User: The target is a helix-turn-helix transcriptional regulator from Actinomycetota.

Target sequence: MPTDSLGTAIRAARAAHGLSLQQVAERAGCSPGYVHKLEMDRVRTPSPRVLAGLAEALGLPYDQLMGAAGYEPLATAPTPPAMPGAIKRYSNAHIVKLLEEVQRELAAIRELLATTIRVQ

Starting nanobody, numbered sequentially along the chain: QVQLVESGGGLVQAGGSLRLSCAASGSISSILGMGWYRQAPGKQRDFLAVINSRGSSSYADSVKGRFTISRDNAKNTAYLQMNSLKVEDTAVYYCAALRRGYFGFQYWGQGTQVTVSS

Modelled complex:
């Protein structure tokens, strides 16, 4: 069984659901250009927020999208790896990048809520 | 529990055309879309195209404009029309199907050989 890349799986699922780049982007909270880059495997570190939105929009398992994007599983007990030297370490720069992504997700949620309230 | 059977492969001269067929049977309602991959000797499988039951399709850039995917819902059959064939298109072609709610293509055929001679 071949393993599909993240981009191929997203592209195939979107086409199979009959959704345009714009429709998927709206549901995932990103631009159509970002979805296009994801489908071409041209996004080095895909946003976890966008992957969550794509999973919901396309009916795909979130943890499998995260795994295909290179993220480690999230739902494990805090237990050291069974094998010495297999510990995955994050540099300070990587940690800052992850925090920036969380901040962007919070900002997007605030913007959505503000827009919803303002329309009222 | 879906079976996919490819047909229509063979030898064709460069510049020629060939149409592949893939008949699906079994738990058809679980299929979200049908598609095609190919694998040349010593290479990884390459995605080519996918189509759903309503005719919505997508193509890999390498074959866009030359290959056309289509579907006959009454026969549960997908087709790949391959035009302007090149020697580089020589490969085993696989039919595949997306299972609703699953990551990537879950159902696969046995493959059919396509050989393009110069």
């Amino acid at each position: 069984m071949p393993t599909d890349s993240l981009g191929t799986a997203i592209r195939a699922a979107r086409a199979a659901h009959g959704l345009s780049l714009q429709q998927v982007a709206e549901r995932a909270g990103c631009s159509p250009g970002y979805v296009h880059k994801l489908e071409m495997d041209r996004v080095r570190t895909p946003s976890p927020r966008v992957l969550a939105g794509l999973a919901e929009a396309l009916g795909l398992p979130y943890d499998q999208l995260m795994g295909a994007a290179g993220y480690e599983p999230l739902a494990t007990a805090p237990t050291p790896p069974a094998m010495p030297g297999a510990i995955k370490r994050y540099s300070n720069a990587h940690i800052v990048k992850l925090l920036e992504e969380v901040q962007r997700e919070l900002a997007a949620i605030r913007e959505l809520l503000a827009t919803t309230i303002r329309v009222q | 529990q879906v079976q996919l059977v490819e047909s229509g492969g063979g030898l064709v001269q460069a510049g020629g055309s060939l149409r592949l067929s893939c008949a699906a049977s079994g738990s058809i309602s679980s299929i979200l879309g049908m598609g095609w991959y190919r694998q040349a000797p010593g290479k990884q499988r390459d995605f080519l195209a996918v189509i759903n039951s309503r005719g919505s399709s997508s193509y890999a850039d390498s074959v866009k404009g030359r290959f056309t995917i289509s579907r006959d819902n009454a026969k549960n059959t997908a087709y790949l029309q391959m035009n302007s064939l090149k020697v580089e298109d020589t490969a085993v072609y696989y039919c595949a199907a997306l299972r609703r709610g699953y990551f990537g293509f879950q159902y696969w055929g046995q493959g059919t050989q396509v050989t393009v001679s110069s």

None of these binders has been made or tested, so every structure and binding effect here is a prediction.

Suppose I say that L32Y, in the binder's CDR1, would impair recognition of the target. True?

Expert: Not true; recognition is predicted to improve, and this becomes the working design. Leucine and tyrosine both rest against the target's helical A16 and H17. The broader ring may cover them better, though the unchanged partners leave the gain unexplained.

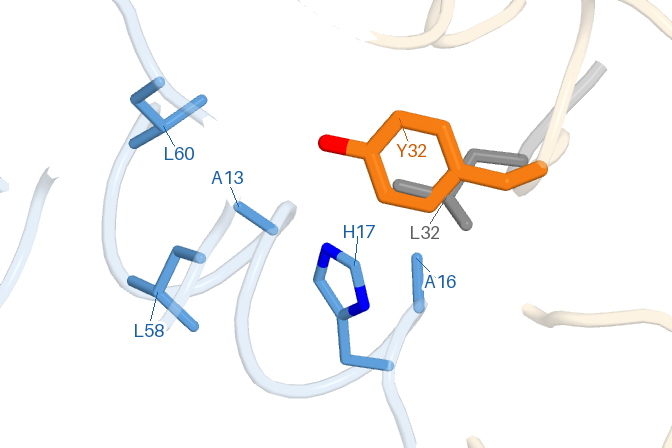
L32Y beside target A13, A16 and H17, with the old side chain gray, the new one orange and target residues blue. These views use one predicted model apiece and draw its polar contacts as dashes; the description keeps to bonds found in a majority of the models.

User: Does Y32N compromise recognition?

Expert: Yes, predicted recognition is badly compromised, so Y32 stays. Asparagine loses target H17 and only grazes A16. Binder N52 takes over from S56 in hydrogen bonding to the target's A15 backbone, and binder S58 settles against target R11. A short polar side chain probably leaves too much of the ring's patch uncovered.

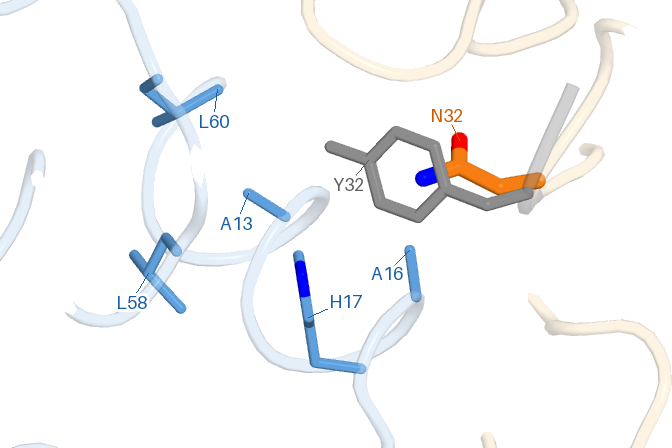
Y32N with target A13, A16 and H17.

User: Does L98E, in CDR3, leave affinity intact?

Expert: No, predicted affinity drops sharply, and L98 is kept. Leucine sits against target A12, whereas the glutamate variant has no reliable binding pose. An alanine's methyl group offers a charge nothing to pair with, which may be the trouble.

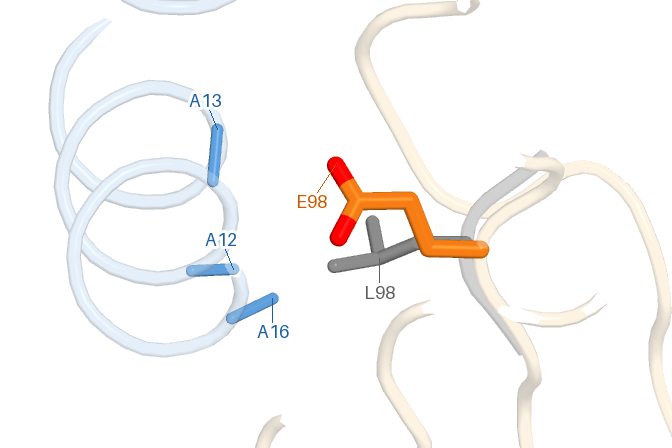
L98E overlaid on the earlier pose, near target A12, A13 and A16.

User: What's F103L, also in CDR3, likely to do to binding?

Expert: Likely enhance it, and the working design becomes L32Y/F103L. Phenylalanine lies against the target's L6, A9, Q64, L65 and A68. Leucine gives up L6 and A68 but reaches L60, and its backbone forms a hydrogen bond to Q64. It may seat the loop more comfortably on this largely nonpolar patch.

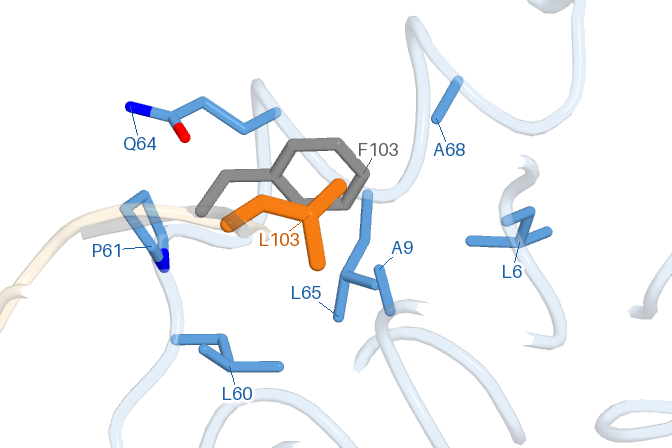
F103L among target L6, A9, L60, Q64, L65 and A68.

User: Would the binder bind better or worse after L98P?

Expert: Much worse, by prediction, so leucine remains. Its contact with target A12 gives way to a complex with no dependable placement. Proline is uncharged, but it has less reach and restricts the backbone, which could distort the base of CDR3.

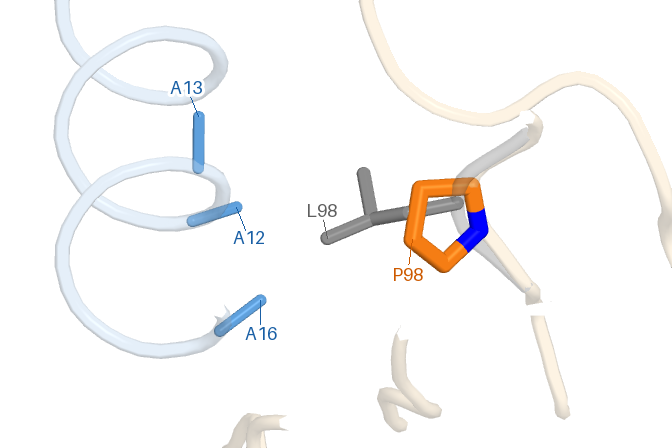
L98P overlaid on the earlier pose, near target A12, A13 and A16.

User: My claim is that G33Y, in CDR1, would impair recognition. Is that true?

Expert: True, the predicted impairment is severe, and G33 is retained. Glycine just brushes target A16, and with tyrosine the binder finds no convincing position. Having no side chain may be what lets this part of the loop approach the helix.

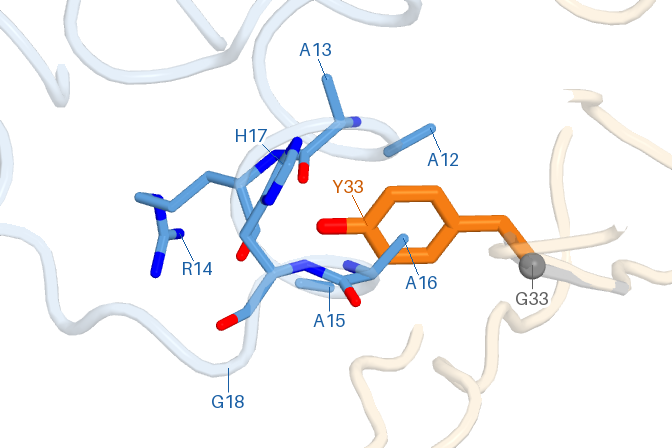
G33Y overlaid on the earlier pose, beside target A12, A15, A16 and H17.

User: Does L98F compromise recognition?

Expert: Yes, heavily in the predictions, and it is set aside. Phenylalanine keeps the hydrophobic character that leucine presents to target A12, yet the binding pose becomes uncertain. Being nonpolar is apparently not enough here, and a rigid ring may not fit.

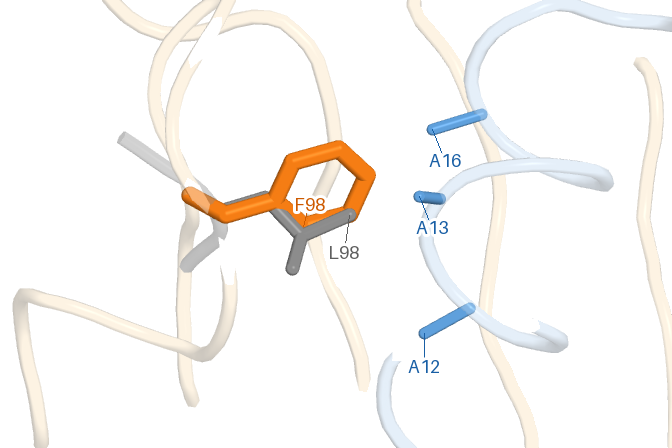
L98F overlaid on the earlier pose, near target A12, A13 and A16.

User: Is affinity left intact by Y102D, in CDR3?

Expert: No, computed affinity falls steeply, so Y102 stays. Tyrosine only skims the target's L60, P61 and Q64, but with aspartate no clear pose emerges. Such light contacts don't explain so large a loss; perhaps the ring supports the loop's shape, or the charge is unwelcome.

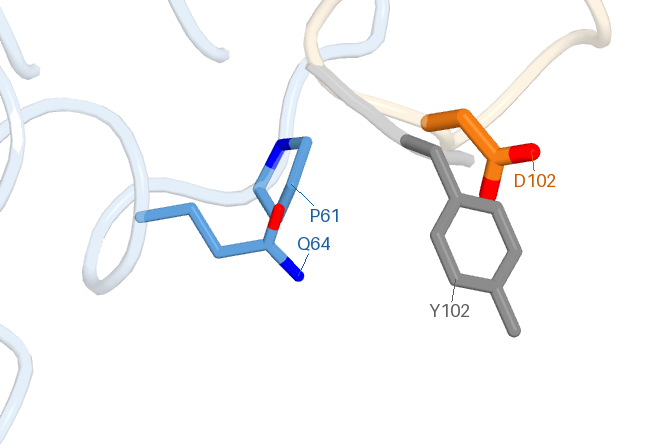
Y102D near target P61 and Q64.

User: What's F105Y, further along CDR3, likely to do?

Expert: Likely diminish binding a great deal, so F105 is kept. Either ring lies against target A12, with a hydrogen bond from the binder's backbone to target D4. The losses are elsewhere: framework Y37 gives up its hydrogen bond and packing with target D4, and framework F47 leaves target T8. The added hydroxyl may push these neighbors out of place.

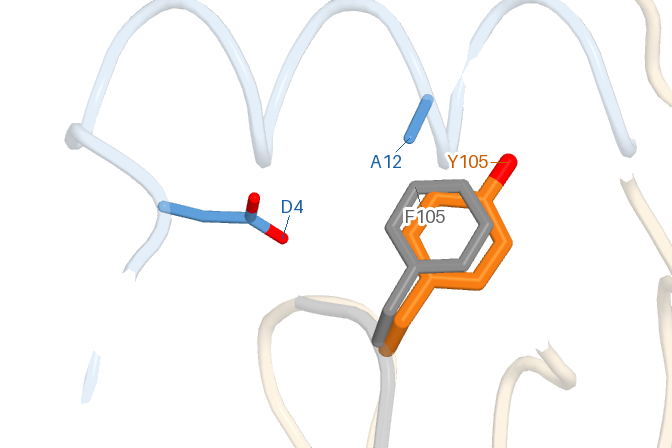
F105Y with target D4 and A12.

User: Better or worse binding after L103D?

Expert: Far worse, according to the predictions, and L103 remains. Leucine nestles among the target's A9, L60, Q64 and L65, while the aspartate variant cannot be placed with confidence. Burying a carboxylate on that mostly hydrophobic surface would probably cost too much in lost hydration.

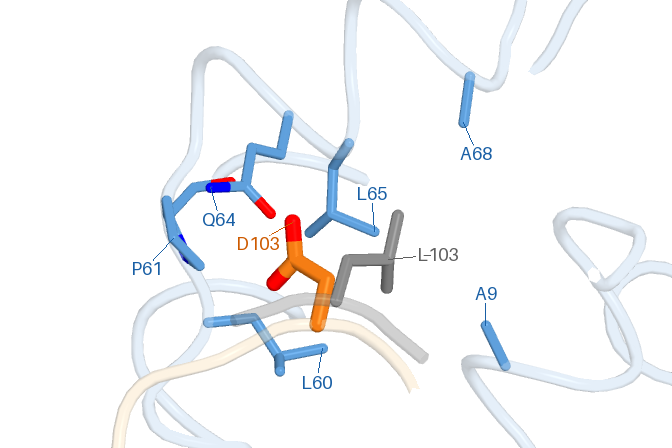
L103D overlaid on the earlier pose, among target A9, L60, Q64 and L65.

User: L103Y would impair recognition: true or not?

Expert: Not true; predicted recognition stays about steady, and the working design keeps leucine. Tyrosine retains the target's A9, Q64 and L65, trades L60 for P61 and A68, and hydrogen bonds to the L6 backbone instead of Q64. Binder R45 loses its contact with target P2, and binder S58 its hydrogen bond to target R11. The gains and losses seem to cancel, and a ring evidently can fit here.

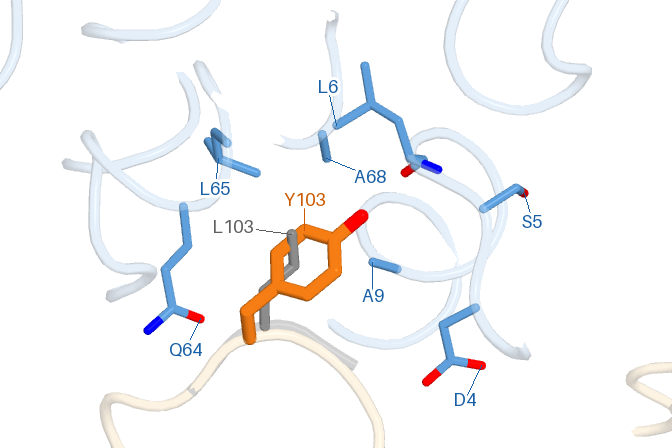
L103Y among target L6, A9, Q64, L65 and A68.

User: Does S58W, in CDR2, compromise recognition?

Expert: No, modelled recognition improves, making L32Y/F103L/S58W the working design. Serine hydrogen bonds to target R11, whereas tryptophan spreads over the target's T8, R11 and A12. That wide contact along the helix appears to outweigh both the serine's bond and another lost between the binder's Y59 backbone and R11.

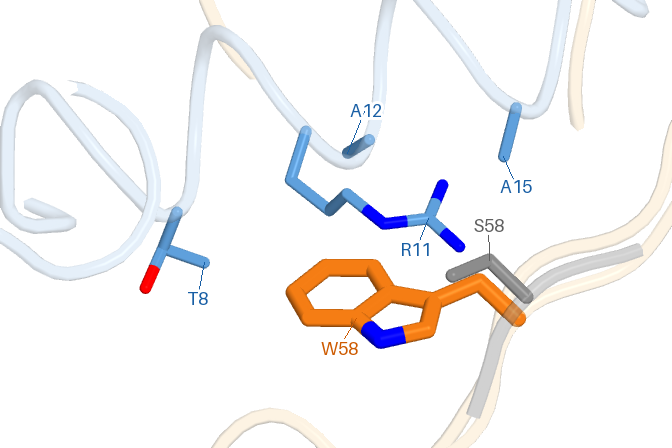
S58W against target T8, R11, A12 and A15.

User: Does S56E, in the same loop, leave affinity intact?

Expert: Yes, predicted affinity is essentially intact, and without a gain S56 stays. Serine hydrogen bonds to the backbone of target A15, while glutamate makes only glancing contact with A15 and G18. That bond seems dispensable, and the charge can probably remain in water.

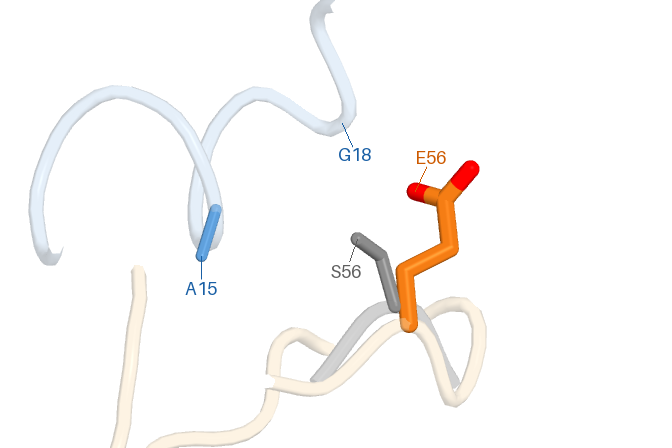
S56E near target A15 and G18.

User: What's Y32W likely to do to binding?

Expert: Likely weaken it greatly, so tyrosine is retained. Tryptophan keeps the target's A16 and H17 and adds A13 and L60, while the hydrogen bond to the target's A15 backbone passes from binder S56 to N52. The extra contacts don't explain the loss. Taken with leucine and asparagine, this suggests a best size near tyrosine's, beyond which the fit is strained.

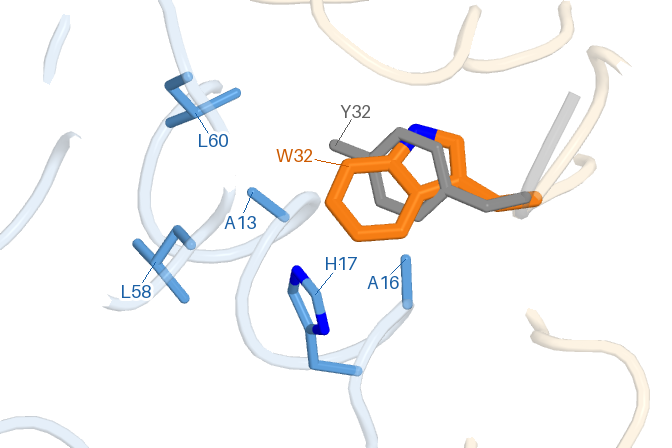
Y32W with target A13, A16, H17 and L60.

User: Would binding be better or worse after R54S, in CDR2?

Expert: Neither, it is expected to be similar, and the working design is unchanged. Arginine makes only marginal contact with target H17, and serine has no lasting contact at all. Neither the length nor the charge appears to contribute much.

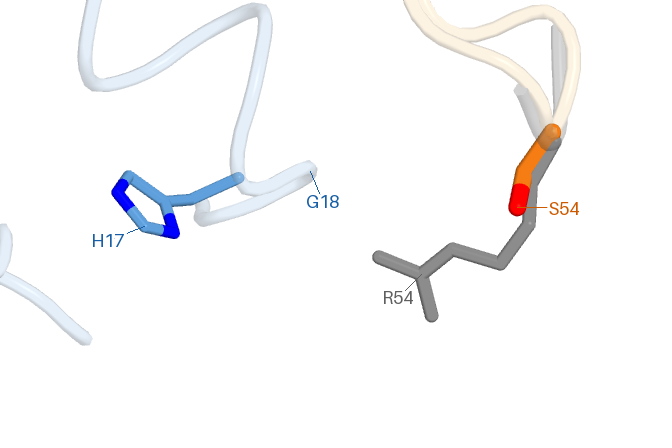
R54S near target H17 and G18.

User: Say I claim that N52V, also in CDR2, would impair recognition. True?

Expert: True, recognition is predicted to suffer greatly, so N52 stays. Asparagine lies against target A16 and hydrogen bonds to its backbone. Valine touches the target's A12, A15 and A16, but its side chain cannot make that bond.

The neighbors shift too: binder Y32 moves from target H17 to A13, and binder R54 meets target A16 and G18. Binder V50 loses target A12, and binder S56 its bond to target A15. The asparagine probably anchors CDR2 near the helix end, where backbone carbonyls tend to be available.

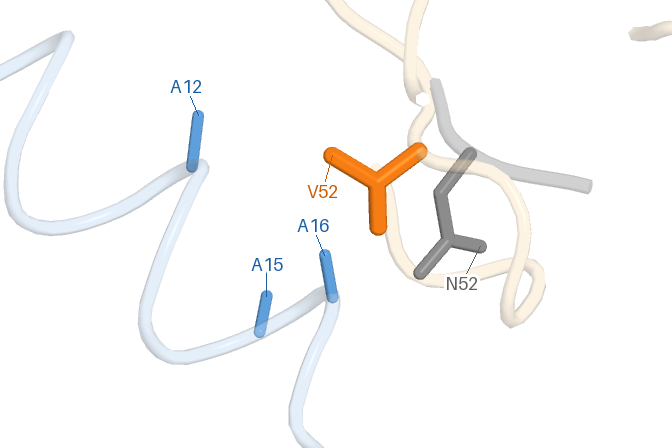
N52V with the old binder overlaid on the new pose, beside target A12, A15 and A16.

User: Does L98Y compromise recognition?

Expert: Yes, the predicted loss is large, and L98 is kept. Leucine's packing on target A12 is again replaced by an unresolved pose. With glutamate, proline and phenylalanine faring similarly, the site seems to need both leucine's shape and its nonpolar character.

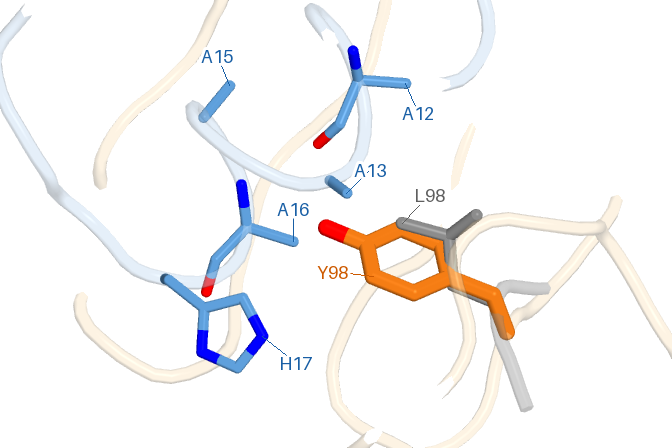
L98Y overlaid on the earlier pose, near target A12, A13 and A16.

User: Does G101N, in CDR3, leave affinity intact?

Expert: Yes, computed affinity is about the same, so G101 remains. Both residues just brush the target's G59, P61 and Q64. On the target's A12, binder F47 replaces V50; binder W58 shifts from target T8 to A15, and binder S56 loses its hydrogen bond to A15. These adjustments appear to balance, and this glycine seems to have room beside it.

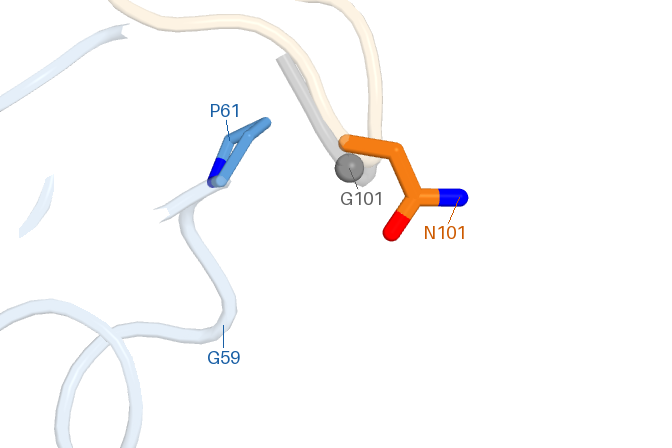
G101N near target G59 and P61.

User: Which design is best overall?

Expert: L32Y/F103L/S58W, which is predicted to bind far better than the starting nanobody and has a confidently modelled interface.

Its sequence: QVQLVESGGGLVQAGGSLRLSCAASGSISSIYGMGWYRQAPGKQRDFLAVINSRGSSWYADSVKGRFTISRDNAKNTAYLQMNSLKVEDTAVYYCAALRRGYLGFQYWGQGTQVTVSS

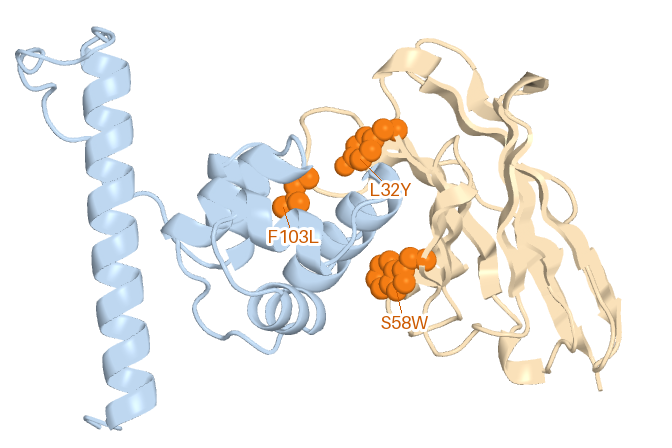
The whole final complex, with the target pale blue, the binder pale orange and the side chains that differ from the start as orange spheres.

User: What does this target want from a binder?

Expert: The predictions favor closely fitted, mostly nonpolar cover for the target helix running through T8, A12 and A16. On the binder, that means tyrosine at 32 against target A16 and H17, a broad tryptophan at 58 across target T8, R11 and A12, and L98 and F105 against target A12. Binder position 103 covers the neighboring patch around target A9, Q64 and L65, where leucine and tyrosine do about equally well.

They also favor keeping the hydrogen bond from binder N52 to the target's A16 backbone, and probably the one from framework Y37 to target D4. Binder G33 and Y102 are best preserved despite their light contacts, while positions 54, 56 and 101 each tolerate the polar replacement tried.

The predictions argue against acidic residues at binder positions 98, 102 and 103, proline or an aromatic ring at 98, tyrosine at 33 or 105, and valine at 52. At 32, they disfavor both shrinking to asparagine and growing to tryptophan: touching more of the target seems to help only when the side chain fits.